# Exploring a nanobody interface on an actinomycete endonuclease domain

Target, an endonuclease domain-containing protein from Actinomycetes: MGRVDMLVGSRLVIEVDSVAHHTDASAYSNDRRRDLELVSRGYLVVRITWHQVMYDWERVEQHILEIVGAGDHLGRVRAA

Starting nanobody, with both chains numbered sequentially: DVQLVESGGGLVQAGGSLGLSCAASGTDFIVLLTGWYRQAPGKQREMVATSALDGDTNYADSAKGRFTISRDNAKNTVYLQMNSLKPEDTAVYYCNYRIISPSPPLGNYWGQGTQVTVSS

The predicted pose of the binder on its target:
Amino acid sequence: MGRVDMLVGSRLVIEVDSVAHHTDASAYSNDRRRDLELVSRGYLVVRITWHQVMYDWERVEQHILEIVGAGDHLGRVRAA
Amino acid sequence: DVQLVESGGGLVQAGGSLGLSCAASGTDFIVLLTGWYRQAPGKQREMVATSALDGDTNYADSAKGRFTISRDNAKNTVYLQMNSLKPEDTAVYYCNYRIISPSPPLGNYWGQGTQVTVSS
Repeated sequence: MGRVDMLVGSRLVIEVDSVAHHTDASAYSNDRRRDLELVSRGYLVVRITWHQVMYDWERVEQHILEIVGAGDHLGRVRAA
Repeated sequence: DVQLVESGGGLVQAGGSLGLSCAASGTDFIVLLTGWYRQAPGKQREMVATSALDGDTNYADSAKGRFTISRDNAKNTVYLQMNSLKPEDTAVYYCNYRIISPSPPLGNYWGQGTQVTVSS
């Protein structure tokens, strides 16, 4: 079971959940802690569900292109 | 950019078998979803089989029990083994890759298509 992460530009992190993503409390808490750490350092964090990958890809693609077109994927982030 | 190379199509008699393959060229991307679609003349393109990154697979009802999708992640290649072929399986088969990468961040790539013809 895993989560795919991709850094786009200097500050946009795209996270994609696997189809087998569990509702296990430990996995959920770890994901939330990581997201908070990324945002606290200045990252934009976008989560894409597997349902969106399979059935809503065009809408997701449109939104990501808007972020990139505005330049919001670029910028300074802080070291840990 | 990602380019797809499809192979394996052709003419086969009803009851026969064919294997299709589709290799994605390039590096620095992760394949989220890949699969096979088909389009018969005058019809809309339909899903045949898909394979997700975590190994989950889905099949159209018309393919279940006869077709098997598989993938080799090291080669970025998806395969479709088609057994017990019927004339109604005649179509152009297209592979599809939905990927994530640093640039472009999201991609949806289609092969050029390979003809499968099943004679009665």

All structures here are computed, so every effect on binding is a prediction rather than a measurement.

## The nonpolar side chains of the loops

What does L33I + L106K do in CDR1 and CDR3? Computed binding goes down sharply, and no reliable pose emerges. Binder Leu33 originally touches target Met54, while Leu106 lies against target Trp57, Val60, Glu61 and Ile64. Lysine may suit that largely greasy patch poorly.

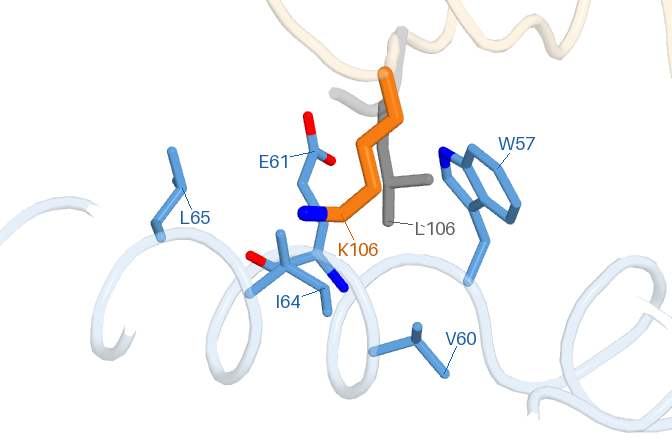
L106K overlaid on the earlier pose near target Trp57, Glu61 and Ile64, with the old side chain gray, the new one orange and target residues blue. Each close-up shows one of several predicted models, with close polar atoms joined by dashes; the text goes by what most predictions agree on, which may be fewer bonds.

How does I30V + L32T + S101L + L106V fare? The modelled interaction gets much weaker, with no dependable placement. Three nonpolar side chains shrink, including binder Leu32, which reaches target Val4, Val16, Trp50, Val53 and Trp57. Lost packing is a plausible cause.

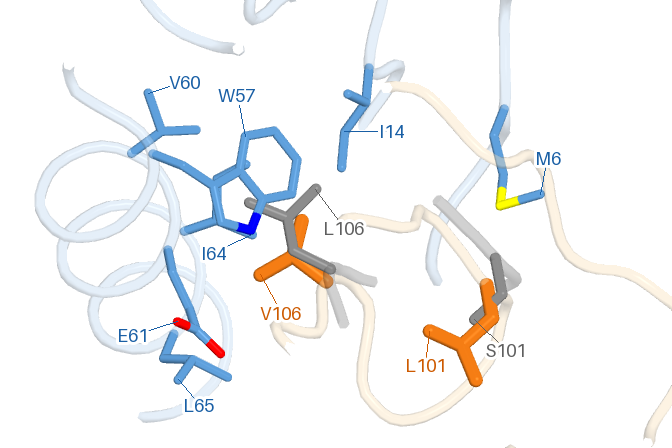
L106V and S101L with target Met6, Trp57 and Ile64.

What about I30L + A52L, in CDR1 and CDR2? Computed binding stays about level. Binder Leu52 adds target Met1 and Met54 to alanine's contact with Trp50, but binder residues 30 and 32 lose target Met6 and Val16, respectively. Gains and losses may cancel, and the starting design remains the parent sequence.

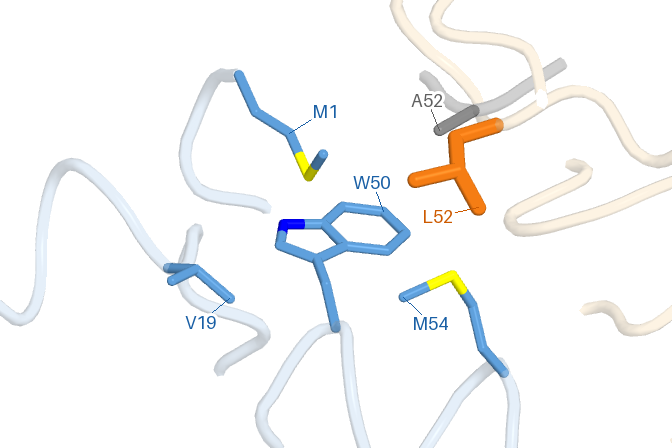
A52L with target Met1, Trp50 and Met54.

What follows from I30P + I99L + S101N + G107K? This variant is expected to be a far weaker binder, and its position is uncertain. The three altered CDR3 residues only graze the target beforehand, whereas Ile30 rests on target Val4 and Met6. Proline there could distort CDR1.

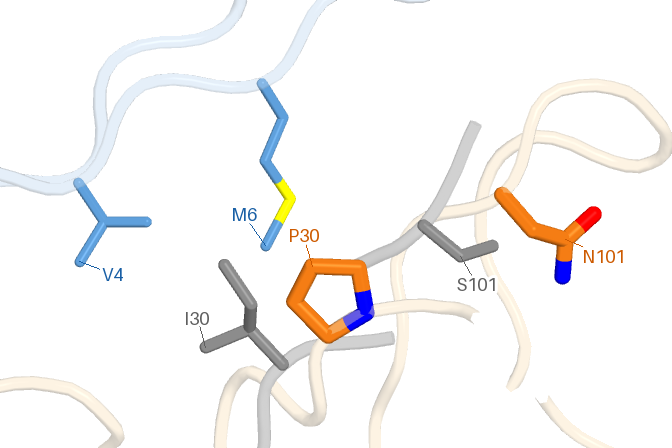
I30P and S101N with target Val4 and Met6.

How does the aromatic set L32Y + A52Y + I100F perform? It is computed to be very unfavorable, yielding no trustworthy pose. Rings may crowd the spaces that binder Leu32 and Ala52 occupy beside target Trp50, or that Ile100 fills against target Met6 and Ile14.

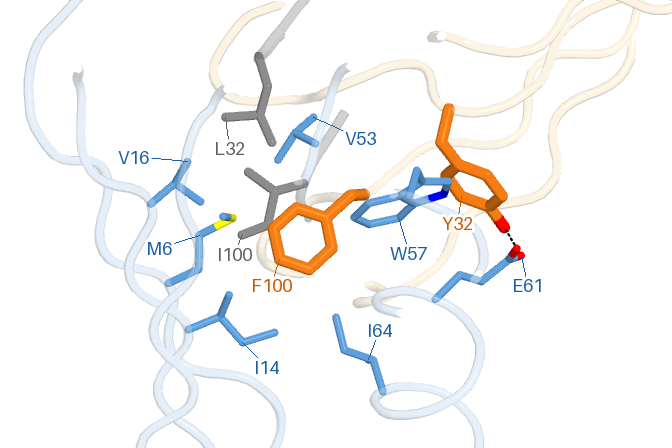
I100F and L32Y with target Met6, Ile14 and Trp57.

What happens with P102L + L106E in CDR3? Computed binding drops steeply and the docking becomes uncertain. The loop loses a rigid proline against target Met6 and gains an acid near target Glu61, where repulsion could hurt.

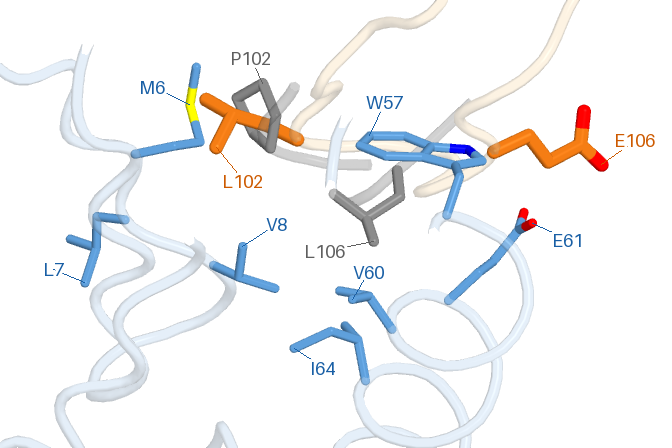
L106E and P102L overlaid on the earlier pose near target Met6, Trp57 and Glu61.

## CDR3 beside target Trp57

What does N108M do alone? It is predicted to strengthen binding. Both the old and new side chains lie against target Trp57, and nonpolar methionine probably suits the indole ring better than asparagine does. This variant becomes the parent sequence.

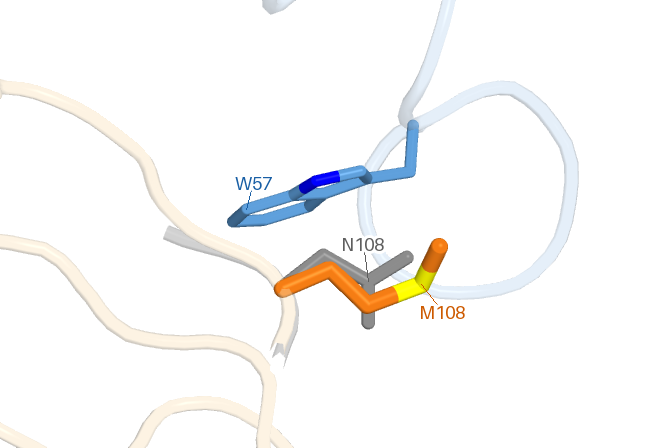
N108M with target Trp57.

And I100L + S103R + L106A? The modelled interaction becomes far weaker, without a convincing pose. Binder Ile100 and Leu106 both hold nonpolar contacts in the parent sequence, while Ser103 has no steady partner. The three changes cannot be separated here.

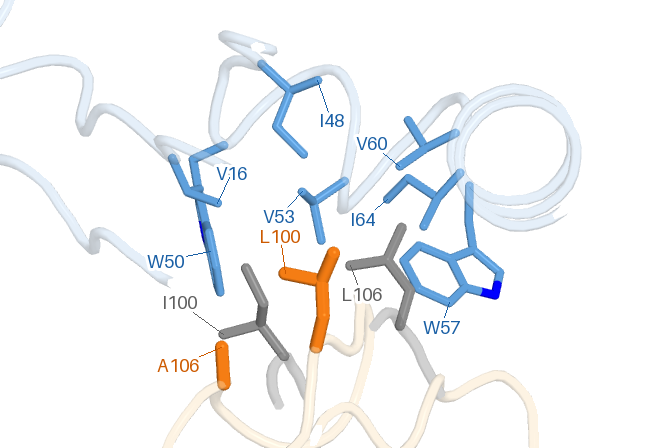
I100L and L106A with target Val16, Trp57 and Ile64.

## CDR2 and its neighboring loops

Where does L32Q + L53P + P105Q lead? Computed binding goes down heavily, leaving the complex poorly defined. Polar glutamines replace binder Leu32, in its hydrophobic pocket, and Pro105, against target Val8 and Ile64. Proline also replaces the leucine touching target Met1 and Trp50, so all three loops may lose packing.

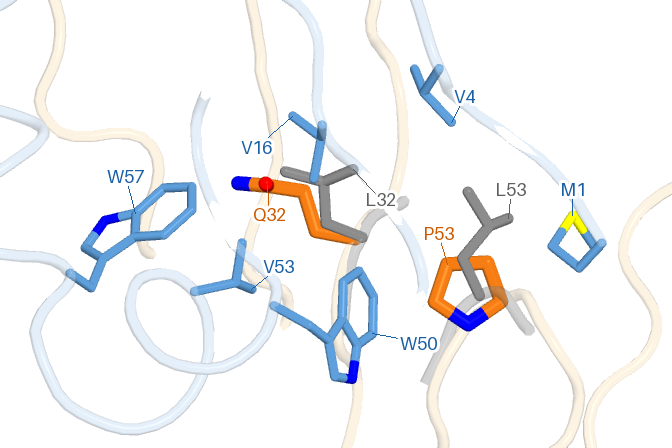
L32Q and L53P overlaid on the earlier pose near target Met1, Val16 and Trp50.

What is the effect of L53F + D54T + R98P? It is predicted to weaken binding greatly, and no pose is credible. Both altered CDR2 residues previously touch target Met1. Binder Arg98 hydrogen-bonds to the backbone of target Val53 and Met54, which proline's side chain cannot do, making it a likely culprit.

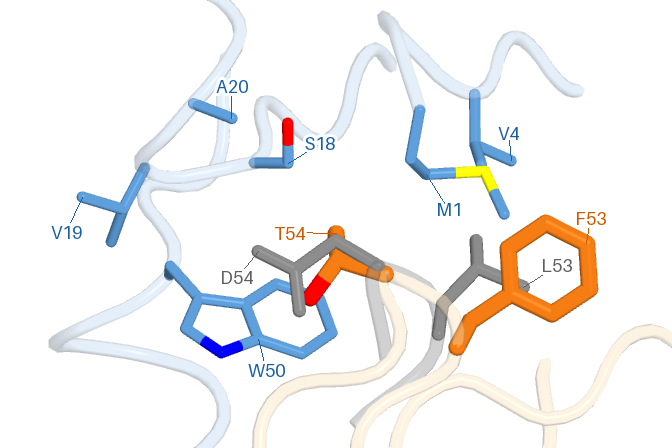
L53F and D54T overlaid on the earlier pose near target Met1, Val19 and Trp50.

How does D54N + N58R + I99V compare? The modelled interaction gets stronger, giving a new parent sequence. Binder Arg58 lies against target Tyr55 and hydrogen-bonds to it, where asparagine had no steady contact. Binder residue 54 shifts from target Met1 to Trp50, and residue 99 still only brushes target Trp57. Arginine's reach may explain the gain, though it is not tested alone.

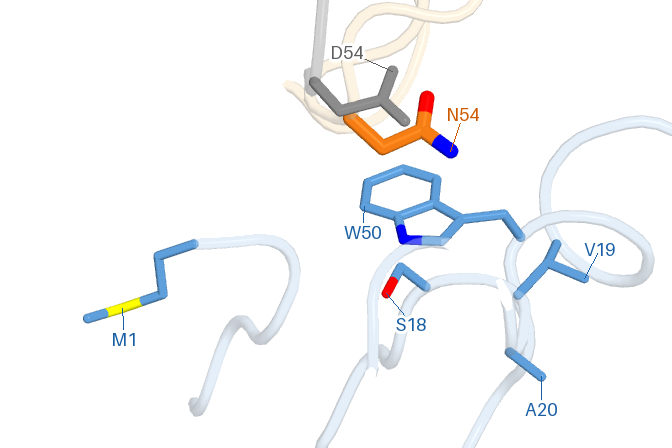
D54N with target Met1, Ser18 and Trp50.

## CDR3 and CDR1 along the target's strands and helices

What comes of L32Y + P105I? The variant is expected to be a much weaker binder and has no well-defined pose. Tyrosine may overfill the pocket lined by target Val16, Trp50, Val53 and Trp57, or isoleucine may disturb the loop beside target Val8.

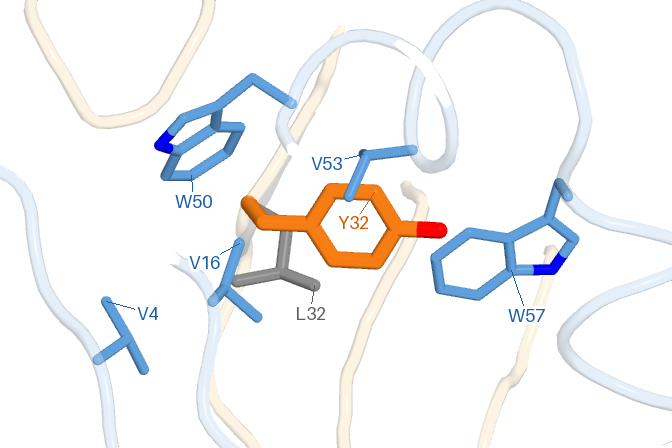
L32Y overlaid on the earlier pose near target Val16, Trp50 and Trp57.

What does P105A do by itself? Computed binding is essentially unchanged, so the parent sequence stays. Alanine keeps target Val8 but loses Ile64, while binder Leu32 picks up target Val4. The proline ring appears dispensable.

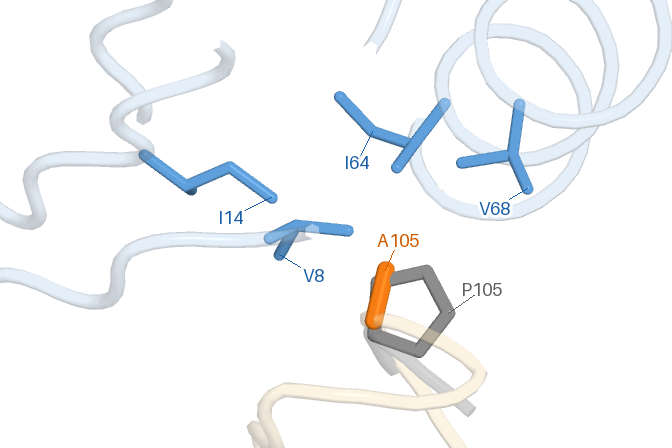
P105A with target Val8 and Ile64.

What about P105G + L106A? Computed binding goes up, and both changes carry forward. Binder Gly105 hardly reaches the target, and Ala106 keeps target Trp57, Glu61 and Ile64 while giving up Ile48 and Val60. Elsewhere, binder Pro102 gains a backbone-to-backbone hydrogen bond with target Gly9, Gly107's backbone bonds to target Trp57, and Pro104 meets target Leu65. Smaller residues may let the loop settle differently. Since L106A also appears in an earlier unfavorable variant, its context seems to matter.

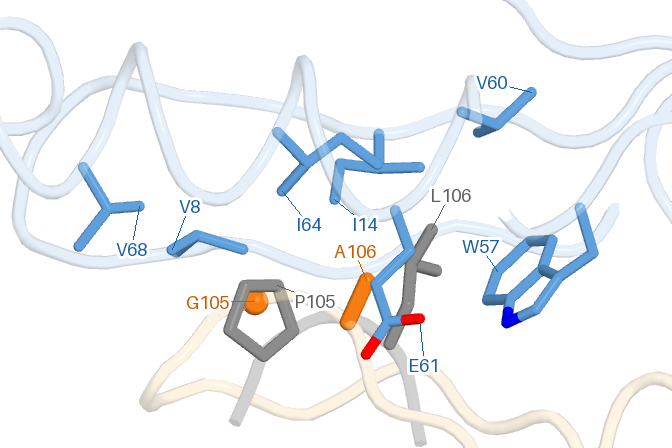
L106A and P105G with target Val8, Trp57 and Ile64.

How does I100L fare alone? The modelled interaction is about as strong as before, and the change is not kept. Leucine covers target Met6 and Ile14 as isoleucine does, although binder Pro102 loses its bond to target Gly9.

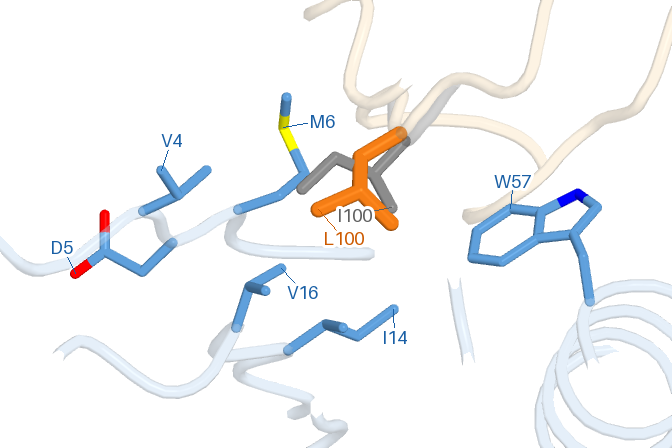
I100L with target Met6 and Ile14.

And I100L + S103V + P104S + M108T? This set is computed to be favorable and becomes the parent sequence. Binder Thr108 trades methionine's packing on target Trp57 and Glu58 for hydrogen bonds to Trp57 and Glu61, retaining a backbone bond to Glu61. Binder Val103 and Ser104 only skim the target, and Gly107 loses its bond. With I100L neutral alone, threonine's hydroxyl is a plausible but unproven source of the gain.

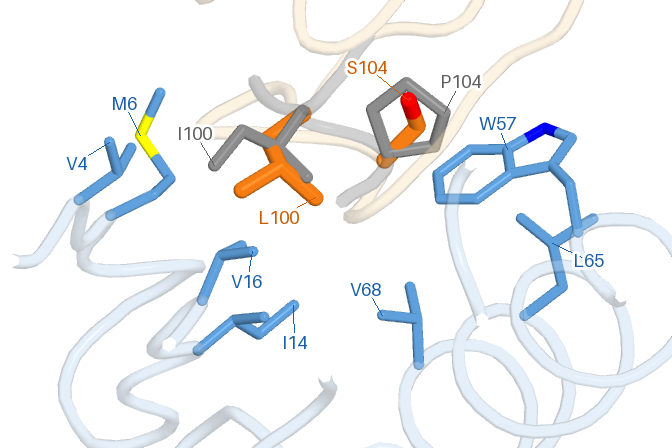
I100L and P104S with target Met6, Ile14 and Leu65.

What does D56N + S104T + G107A bring? Computed binding holds steady, and the parent sequence is retained. Before and after, these binder positions make only glancing contact: 56 with target Met54, 104 around Leu65, and 107 with Trp57 and Glu61.

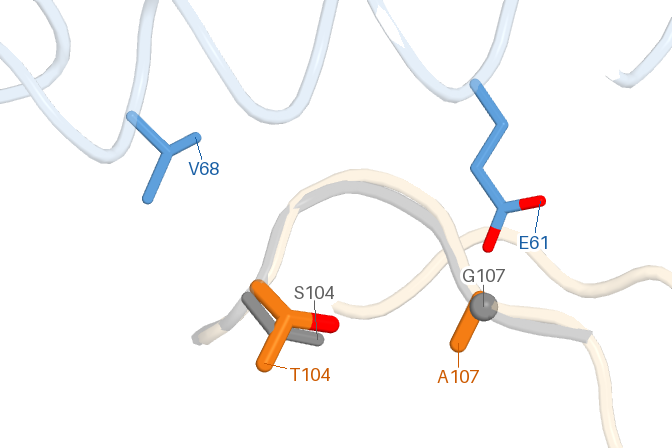
S104T and G107A with target Glu61 and Val68.

What happens with L32V + P102I + T108H? The variant is expected to be a far weaker binder and is set aside. The shorter binder Val32 no longer reaches target Val16, and His108 loses threonine's side-chain bonds to target Trp57 and Glu61. Either loss could matter, while binder Ile102 preserves proline's contacts.

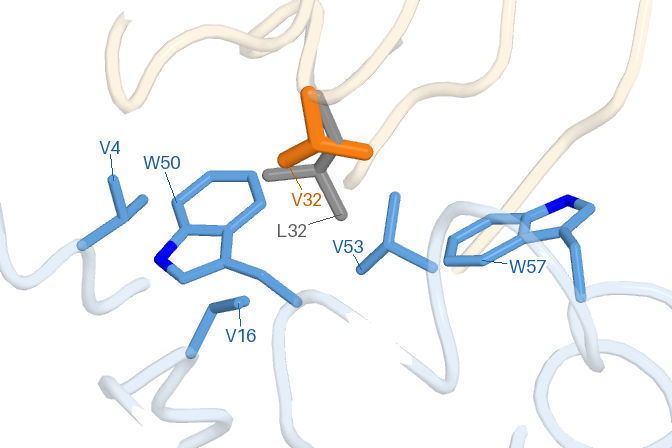
L32V with target Val16, Trp50 and Trp57.

## The whole interface

The best design is the parent sequence produced by I100L + S103V + P104S + M108T. It has a confidently modelled interface and is predicted to bind far more strongly than the start.

Its sequence: DVQLVESGGGLVQAGGSLGLSCAASGTDFIVLLTGWYRQAPGKQREMVATSALNGDTRYADSAKGRFTISRDNAKNTVYLQMNSLKPEDTAVYYCNYRVLSPVSGAGTYWGQGTQVTVSS

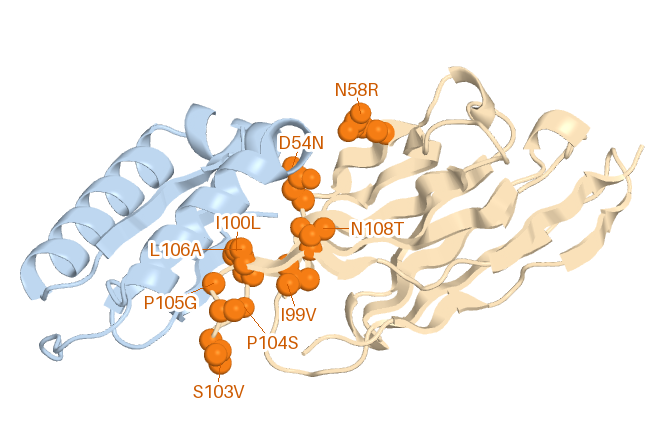
The final complex, with the target pale blue, the binder pale orange and side chains that differ from the start as orange spheres.

The predictions favor a nonpolar core of moderately sized side chains. Binder Leu32 fills the pocket formed by target Val16, Trp50, Val53 and Trp57. Every variant replacing it fares much worse, though always alongside other changes. Binder Ile30, either leucine or isoleucine at 100, and Pro102 cover the strand surface around target Met6, while Leu33 and CDR2 meet target Met54 and Trp50.

Around that core, the models favor hydrogen bonding: binder Arg98 to the backbone of target Val53 and Met54, Arg58 to target Tyr55, and Thr108 to target Trp57 and Glu61. Small residues work as a pair at binder 105 and 106.

The predictions argue against charge at binder 106, aromatic or polar residues at 32, and new prolines at 30, 53 or 98, although each warning rests on variants with several changes.